# Mutating a nanobody against an archaeal DUF190 protein

The target was a DUF190 domain-containing protein from Candidatus Bathyarchaeota archaeon, possibly a single domain of it: MPYKIDIYIGSDNKTRKISRDYLEKLKNWASKVFPAGYTLLKGKGFYNGGSEDSIIVTVLSPENFPLKDEIEFLKRALGQEAILLSKSYIELQVI

The starting binder was a nanobody (VHH): QVQLQESGGGLVQAGGSLRLSCAASGNTEELKSMGWYRQAPGKEREFVAAISREDETVYADSVKGRFTISRDNAKNTVYLQMNSLKPEDTAVYYCASLSGDYWGQGTQVTVSS

The site was largely helical, with the target's Phe73 surrounded by acidic Asp69, Glu70 and Glu72 and basic Lys32, Lys68 and Arg76. All three of the nanobody's CDR loops touched Phe73. CDR1 also lay against Asp69 and Glu70, CDR2 reached the target's Lys32, CDR3 hydrogen-bonded to Lys68 and Asp69, and framework Phe47 rested on Arg76.

Numbering runs sequentially along each chain and follows no antibody scheme. All structures and outcomes here are computed predictions, untested by experiment.

## 1. R53Y/L98I

In the starting design, R53Y/L98I appeared unfavorable to predicted binding. The binder's Leu98, in CDR3, had rested against the target's Glu72 and Phe73, whereas Arg53 of CDR2 only grazed Glu70. The mutant could not be placed reliably on the target. Isoleucine branches closer to the backbone and may have fitted poorly, although the tyrosine could also have been responsible.

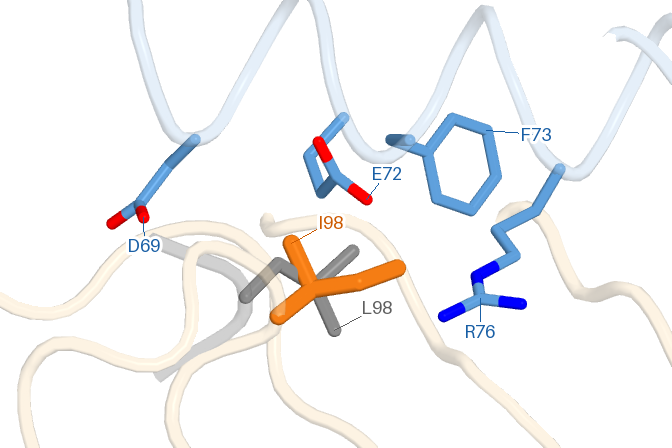
L98I, with the old side chain in gray, the new one in orange, and target residues Asp69, Glu72, Phe73 and Arg76 in blue. Dashes in these pictures mark polar contacts in a single prediction; the text goes by what most predictions agree on, which may be fewer bonds.

## 2. E30Y/L98Y

Following E30Y/L98Y, predicted binding was greatly reduced. The binder's Glu30 had made only marginal contact with the target's Asp69, so suspicion fell more naturally on position 98, where a tyrosine ring might crowd the target's Glu72 and Phe73. There was no dependable model of the complex in which to check this.

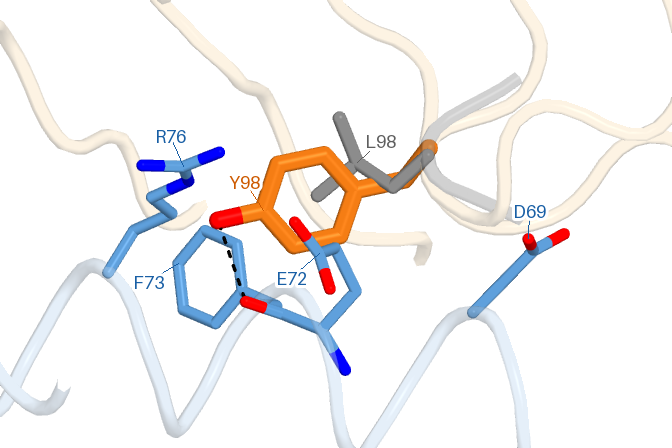
L98Y beside target residues Asp69, Glu72, Phe73 and Arg76.

## 3. I51A/L98F

The calculations indicated that I51A/L98F strongly disfavored complex formation. No convincing binding orientation emerged. Phenylalanine kept binder position 98 hydrophobic but made it larger and flatter. The binder's Ile51 had scarcely reached the target's Phe73; this residue usually faces into a nanobody's fold, so shortening it may have unsettled CDR2.

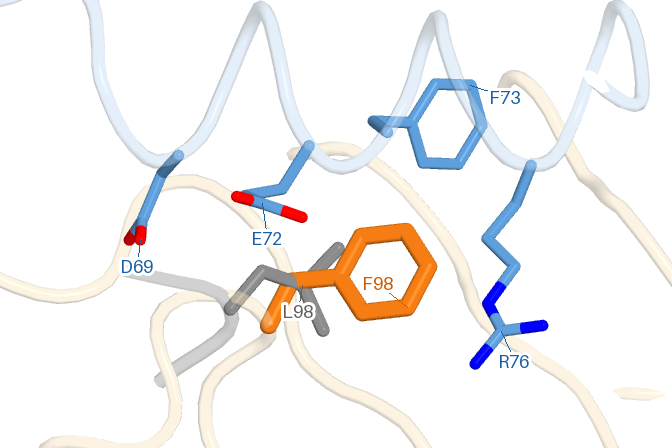
L98F with target residues Asp69, Glu72, Phe73 and Arg76.

## 4. S52D/L98F

After S52D/L98F, the nanobody was expected to bind more loosely. Both original side chains had touched the target's Phe73, and the mutant's placement was again uncertain. A carboxylate is costly to bury against a hydrophobic ring, so either mutation could have hurt. Two setbacks sharing L98F cast doubt on it without isolating it.

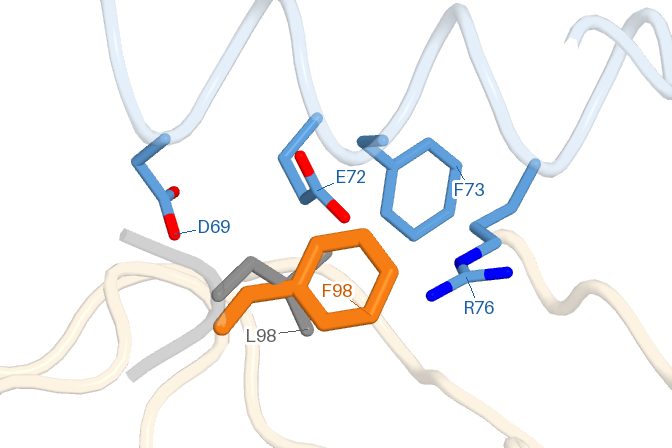
L98F and the nearby target residues Asp69, Glu72, Phe73 and Arg76.

## 5. R53N

For R53N, the computed binding outlook was neutral. Asparagine brushed the target's Glu70 just as arginine had, which suggested that the positive charge had contributed little. A close approach between the binder's Glu54 and the like-charged Glu70 disappeared, without evident benefit. The starting design remained the current lead.

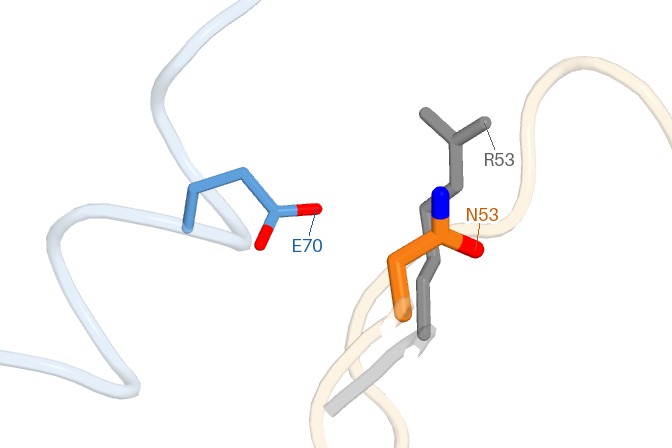
R53N near the target's Glu70.

## 6. E30K

E30K seemed inconsequential for predicted binding. A lysine might in principle complement the target's acidic Asp69, but both old and new side chains made only glancing contact with it. Binder position 30 was probably too exposed to solvent for its charge to matter, and the mutation was not kept.

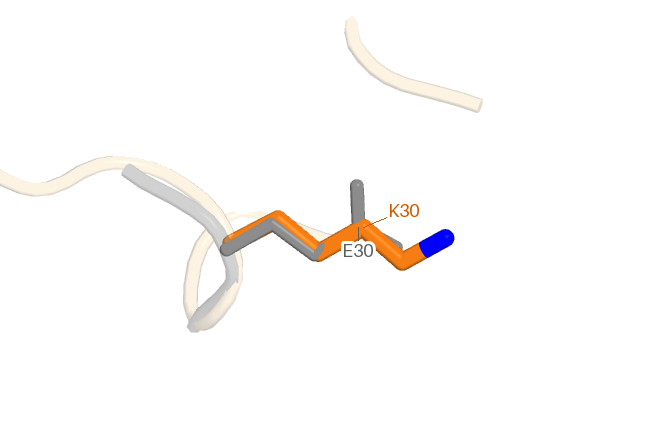
E30K, with no target residue close enough to be drawn.

## 7. K32R/E56L

Following K32R/E56L, predicted binding was enhanced, and this mutant became the current lead. The binder's Arg32 retained the lysine's contacts with the target's Asp69 and Glu70 and added a salt bridge to Glu70. At binder position 56, leucine gave up a salt bridge to the target's Lys32 but packed against that residue, Trp29 and Phe73, a surface with plenty of nonpolar area.

Elsewhere, framework Tyr37 gained a hydrogen bond to the target's Arg76. The target's Glu70 lost its hydrogen bond to the binder's Ser33, along with its uncomfortable closeness to the binder's Glu54. Either mutation, or both, could have produced the gain.

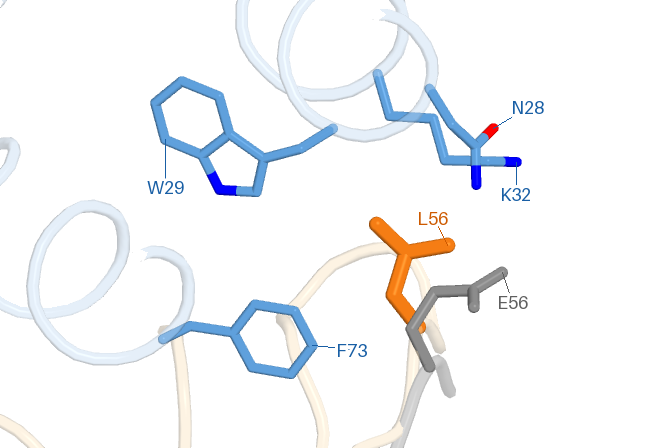
E56L among target residues Asn28, Trp29, Lys32 and Phe73.

## 8. L56D/S97N

The calculations found L56D/S97N neutral toward complex formation, so the current lead stood. The binder's Asp56 restored the salt bridge to the target's Lys32 and still touched Phe73, but no longer reached Trp29. In CDR3, Asn97 hydrogen-bonded to the target's Asp69, which serine had hardly touched, while the binder's Val58 lost contact with the target's Ala77. New polar interactions may have offset the lost packing.

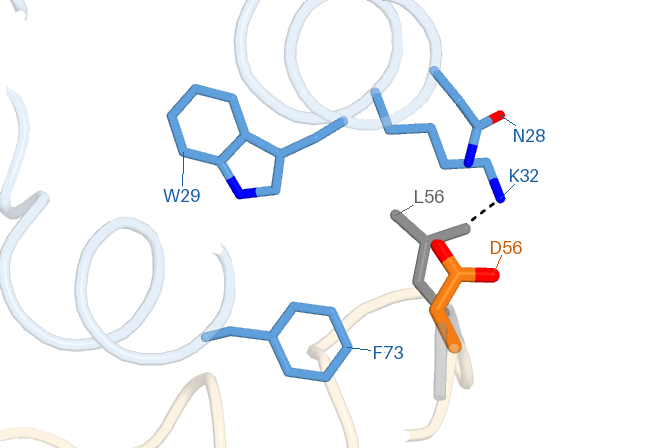
L56D facing target residues Asn28, Trp29, Lys32 and Phe73.

## 9. S33G/E54K

After S33G/E54K, the model predicted looser binding. The binder's Gly33 and Arg32 gained backbone hydrogen bonds to the target's Asp69, but the packing of Ser33 and a hydrogen bond from the binder's Ser99 to that aspartate were lost. Arg32 also let go of the target's Glu70. The new Lys54 lay against the target's Lys32, so charge repulsion was one possible cause and a more flexible CDR1 another.

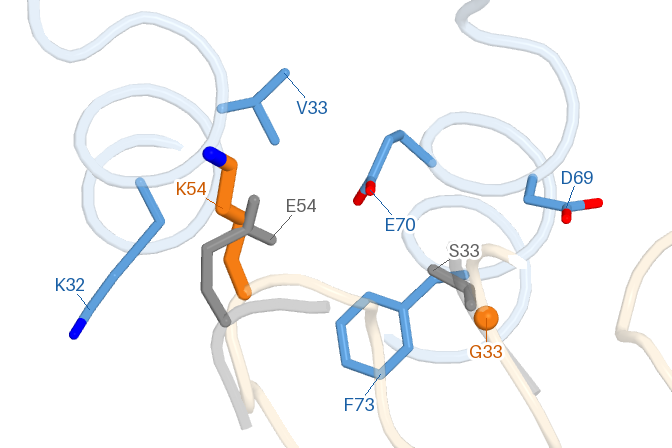
S33G/E54K with target residues Lys32, Val33, Asp69, Glu70 and Phe73.

## 10. S33A

The predicted binding outlook for S33A was positive, and the mutation joined the current lead. Alanine still packed against the target's Asp69, and both it and the binder's Arg32 now made backbone hydrogen bonds to that residue. The binder's Glu54 picked up contact with the target's Val33, though it again approached Glu70.

Here the gain belonged to a single mutation. The serine had already lost its hydrogen bond to Glu70, and removing its hydroxyl plausibly let the loop settle onto Asp69. Glycine had allowed the same backbone bonds, but lacked a methyl group for packing.

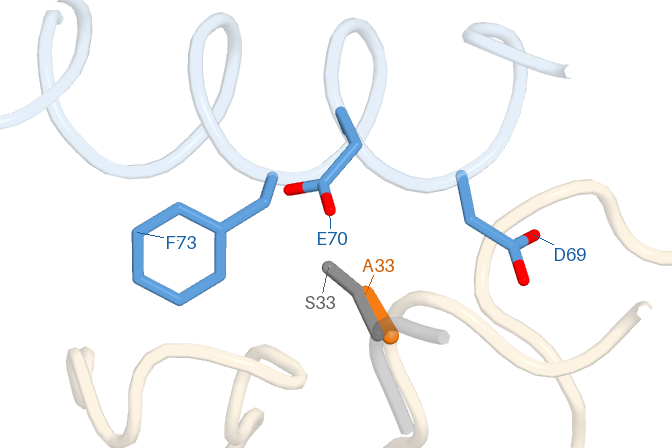
S33A next to target residues Asp69, Glu70 and Phe73.

## 11. L31V/V58D

Placed in the current lead, L31V/V58D seemed to make little difference to predicted binding and was not retained. Binder position 31 stayed at the fringe of the target's Asp69. The new Asp58 kept contact with the target's Phe73 but lost it with Arg76, despite their opposite charges, and the binder's Tyr37 lost its hydrogen bond to that arginine. The contacts did not explain why these losses were tolerated.

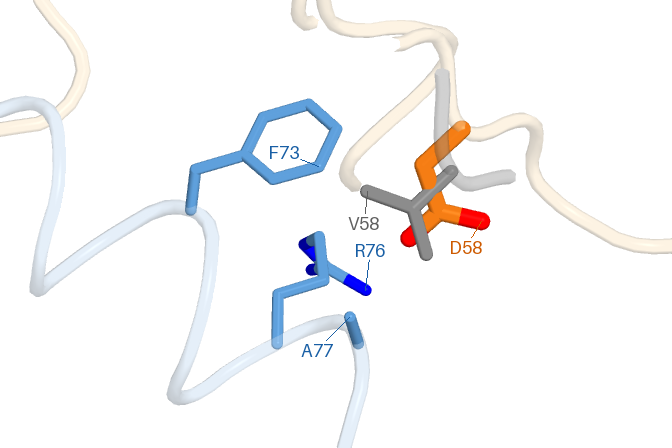
V58D alongside target residues Phe73, Arg76 and Ala77.

## 12. S52T/E54G

Following S52T/E54G, computed binding improved, and both mutations were carried forward. The binder's Thr52 sat on the target's Phe73 as serine had, with an extra methyl group. Glycine at 54 surrendered most of the contact with the target's Lys32 and Val33 but removed a negative charge near Glu70, and the binder's Leu56 now also reached the target's Asn28. Less repulsion, a more accommodating turn or closer packing could each have helped.

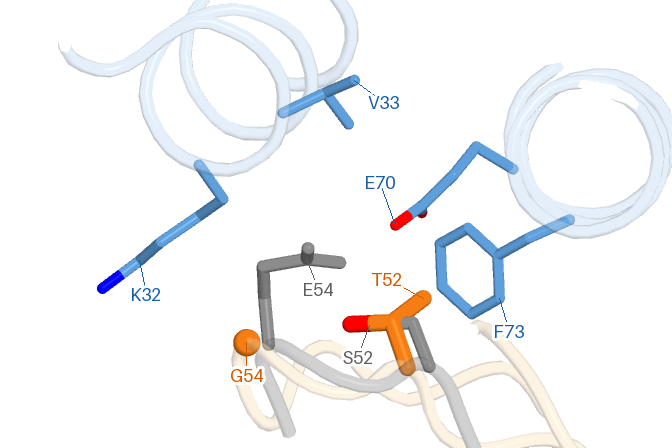
S52T/E54G with target residues Lys32, Val33, Glu70 and Phe73.

## 13. L56V

The calculations indicated that L56V strongly disfavored the complex. Leucine had spanned the target's Asn28, Trp29, Lys32 and Phe73, whereas valine touched only Phe73. Since both are hydrophobic and nothing else was mutated, the likeliest explanation was that valine was too short to bridge the patch. Unlike aspartate or glutamate, it also offered no salt bridge in return.

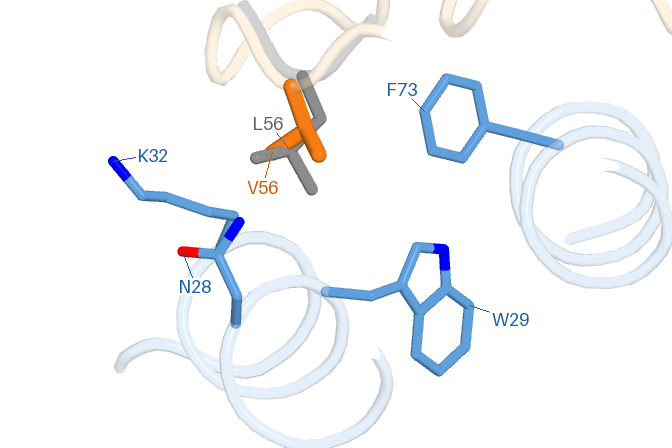
L56V with target residues Asn28, Trp29, Lys32 and Phe73.

## 14. E29G/L31V

After E29G/L31V, the nanobody was expected to bind as before, and the current lead was unchanged. Binder position 29 had no persistent target contact as either glutamate or glycine, and Val31 skimmed the target's Asp69 just as leucine had. This stretch of CDR1 apparently lay outside the working interface.

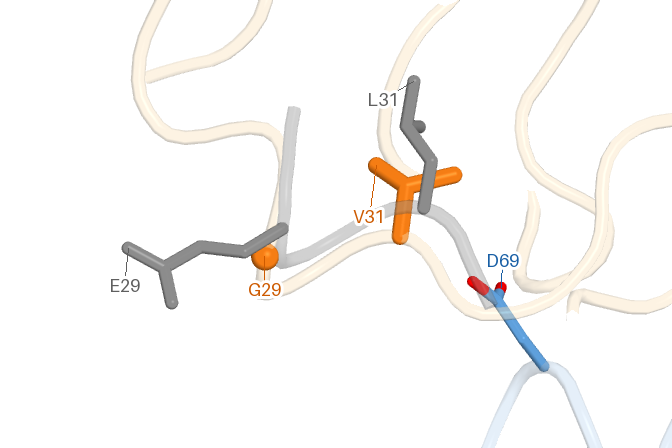
E29G/L31V shown with the target's Asp69.

## 15. L56F/D101N

For L56F/D101N, the computed binding outlook was strongly negative. The binder's Asp101 had formed a salt bridge with the target's Lys68, which neutral asparagine cannot reproduce. Phenylalanine introduced a rigid ring where leucine had fitted against the target's Trp29 and Phe73. Both were plausible liabilities, but no reliable bound structure was obtained.

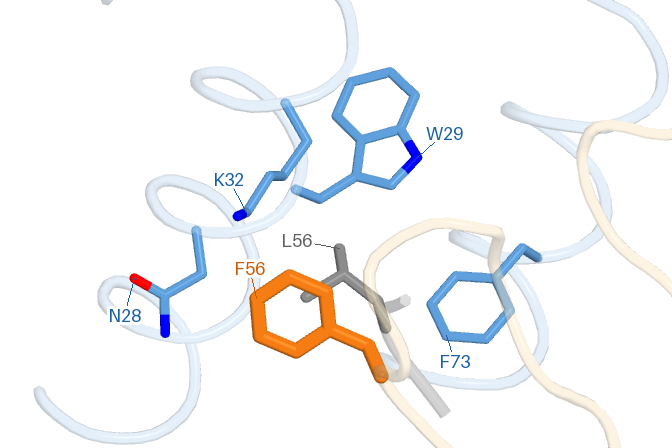
L56F near target residues Asn28, Trp29, Lys32 and Phe73.

## 16. L31A/L56F

L31A/L56F appeared unfavorable to predicted binding. The binder's Ala31 remained peripheral, and Phe56 touched the same target residues as leucine, but contacts shifted farther away. Binder Arg32 lost its packing on target Pro66, binder Tyr37 lost its bond to target Arg76, and the backbone hydrogen bond of binder Ser99 moved from target Asp69 to Lys68.

New contacts from the binder's Ala33 and Leu98 to the target's Glu70 and Asp69, respectively, evidently did not compensate. The larger ring may have nudged the whole nanobody, although L31A could not be excluded as a cause.

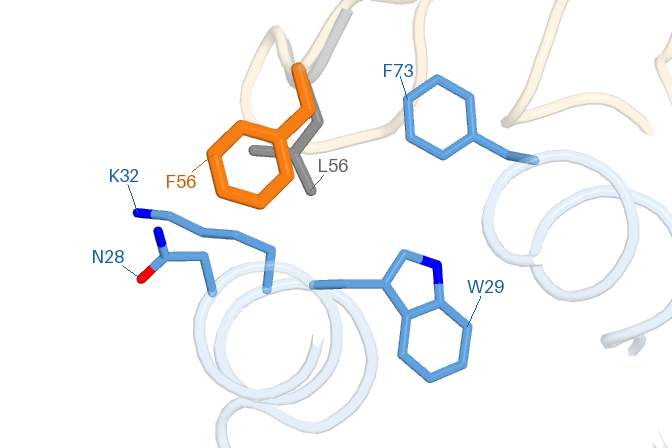
L56F and the surrounding target residues Asn28, Trp29, Lys32 and Phe73.

## 17. S97G

By calculation, S97G was neutral toward complex formation and was not adopted. Neither serine nor glycine did more than graze the target's Asp69, although the binder's neighboring Leu98 gained contact with it. The hydroxyl at position 97 seemed dispensable.

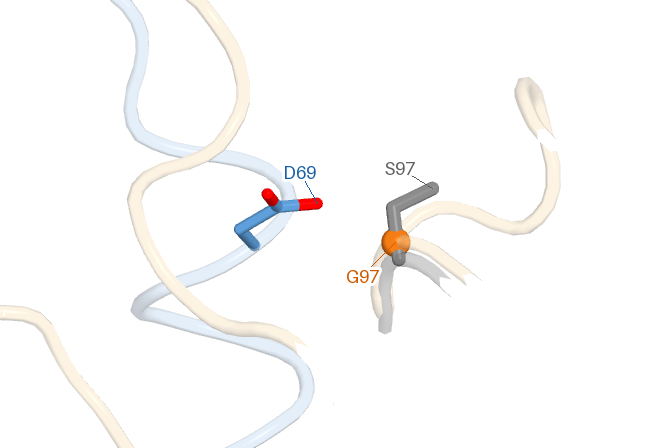
S97G beside the target's Asp69.

## 18. L98H/S99N

After L98H/S99N, the nanobody was predicted to bind much more loosely. Its Leu98 had covered the target's Glu72 and Phe73, while its Ser99 had leaned on Lys68 and hydrogen-bonded to Asp69. The mutant gave no trustworthy pose. A polar ring and a longer amide side chain may have disturbed the packing and the hydrogen bonds together.

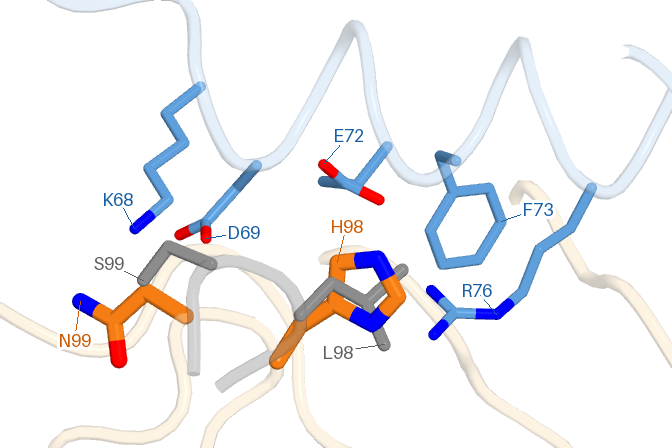
L98H/S99N with target residues Lys68, Asp69, Glu72 and Phe73.

## 19. L98P

The modelled binding outlook for L98P was negative. Proline touched the target's Asp69 instead of Glu72 and Phe73. The binder's Arg32 and Ala33 lost their backbone hydrogen bonds to Asp69, and its Tyr37 lost the bond to Arg76. This suggested that Leu98 helped seat the wider interface, though proline's backbone constraint may also have contributed.

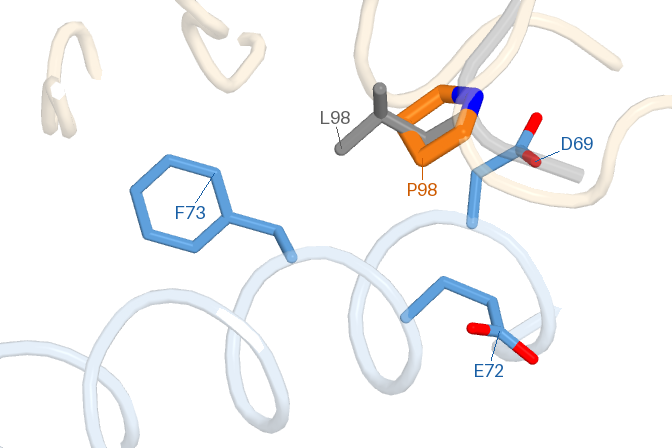
L98P next to target residues Asp69, Glu72 and Phe73.

## The best design and what the target favors

The best design was mutant 12, carrying K32R/S33A/S52T/E54G/E56L: QVQLQESGGGLVQAGGSLRLSCAASGNTEELRAMGWYRQAPGKEREFVAAITRGDLTVYADSVKGRFTISRDNAKNTVYLQMNSLKPEDTAVYYCASLSGDYWGQGTQVTVSS

Its predicted binding was far better than that of the starting nanobody, with moderate confidence in the modelled interface.

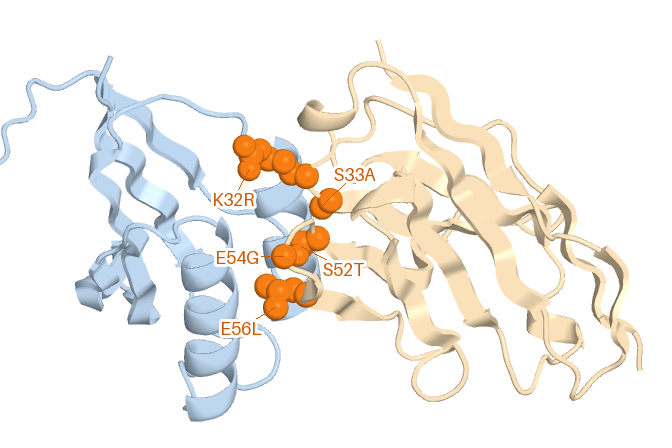
The whole final complex, with the target in pale blue, the binder in pale orange, and side chains that differ from the start as orange spheres.

The predictions favored a compact, mostly aliphatic surface around the target's Phe73, supplied by the binder's Ala50, Thr52, Leu56, Val58 and Leu98. Leucine suited position 56, where it also reached the target's Asn28, Trp29 and Lys32, although aspartate did about as well when paired with S97N. Every mutant that replaced Leu98 fared worse, but only proline was tried alone.

Around that center, the favored contacts were largely polar. The target's Asp69 was held by hydrogen bonds from the binder's Arg32, Ala33 and Ser99, with alanine preferred over serine at 33. Arg32 finished against the target's Phe65, Pro66 and Glu70, bonded to the Pro66 backbone and without its earlier salt bridge. The binder's acidic Asp101 paired with the target's Lys68, and its aromatic Tyr37 and Phe47 engaged Arg76.

The predictions argued against valine at binder position 56 and proline at 98 and, less directly, against aromatic rings at either. Glycine at 54 accompanied a gain and lysine a loss, each alongside another mutation. Little was to be expected from the conservative or peripheral changes E29G, E30K, L31V, R53N and S97G, whose side chains hardly met the target.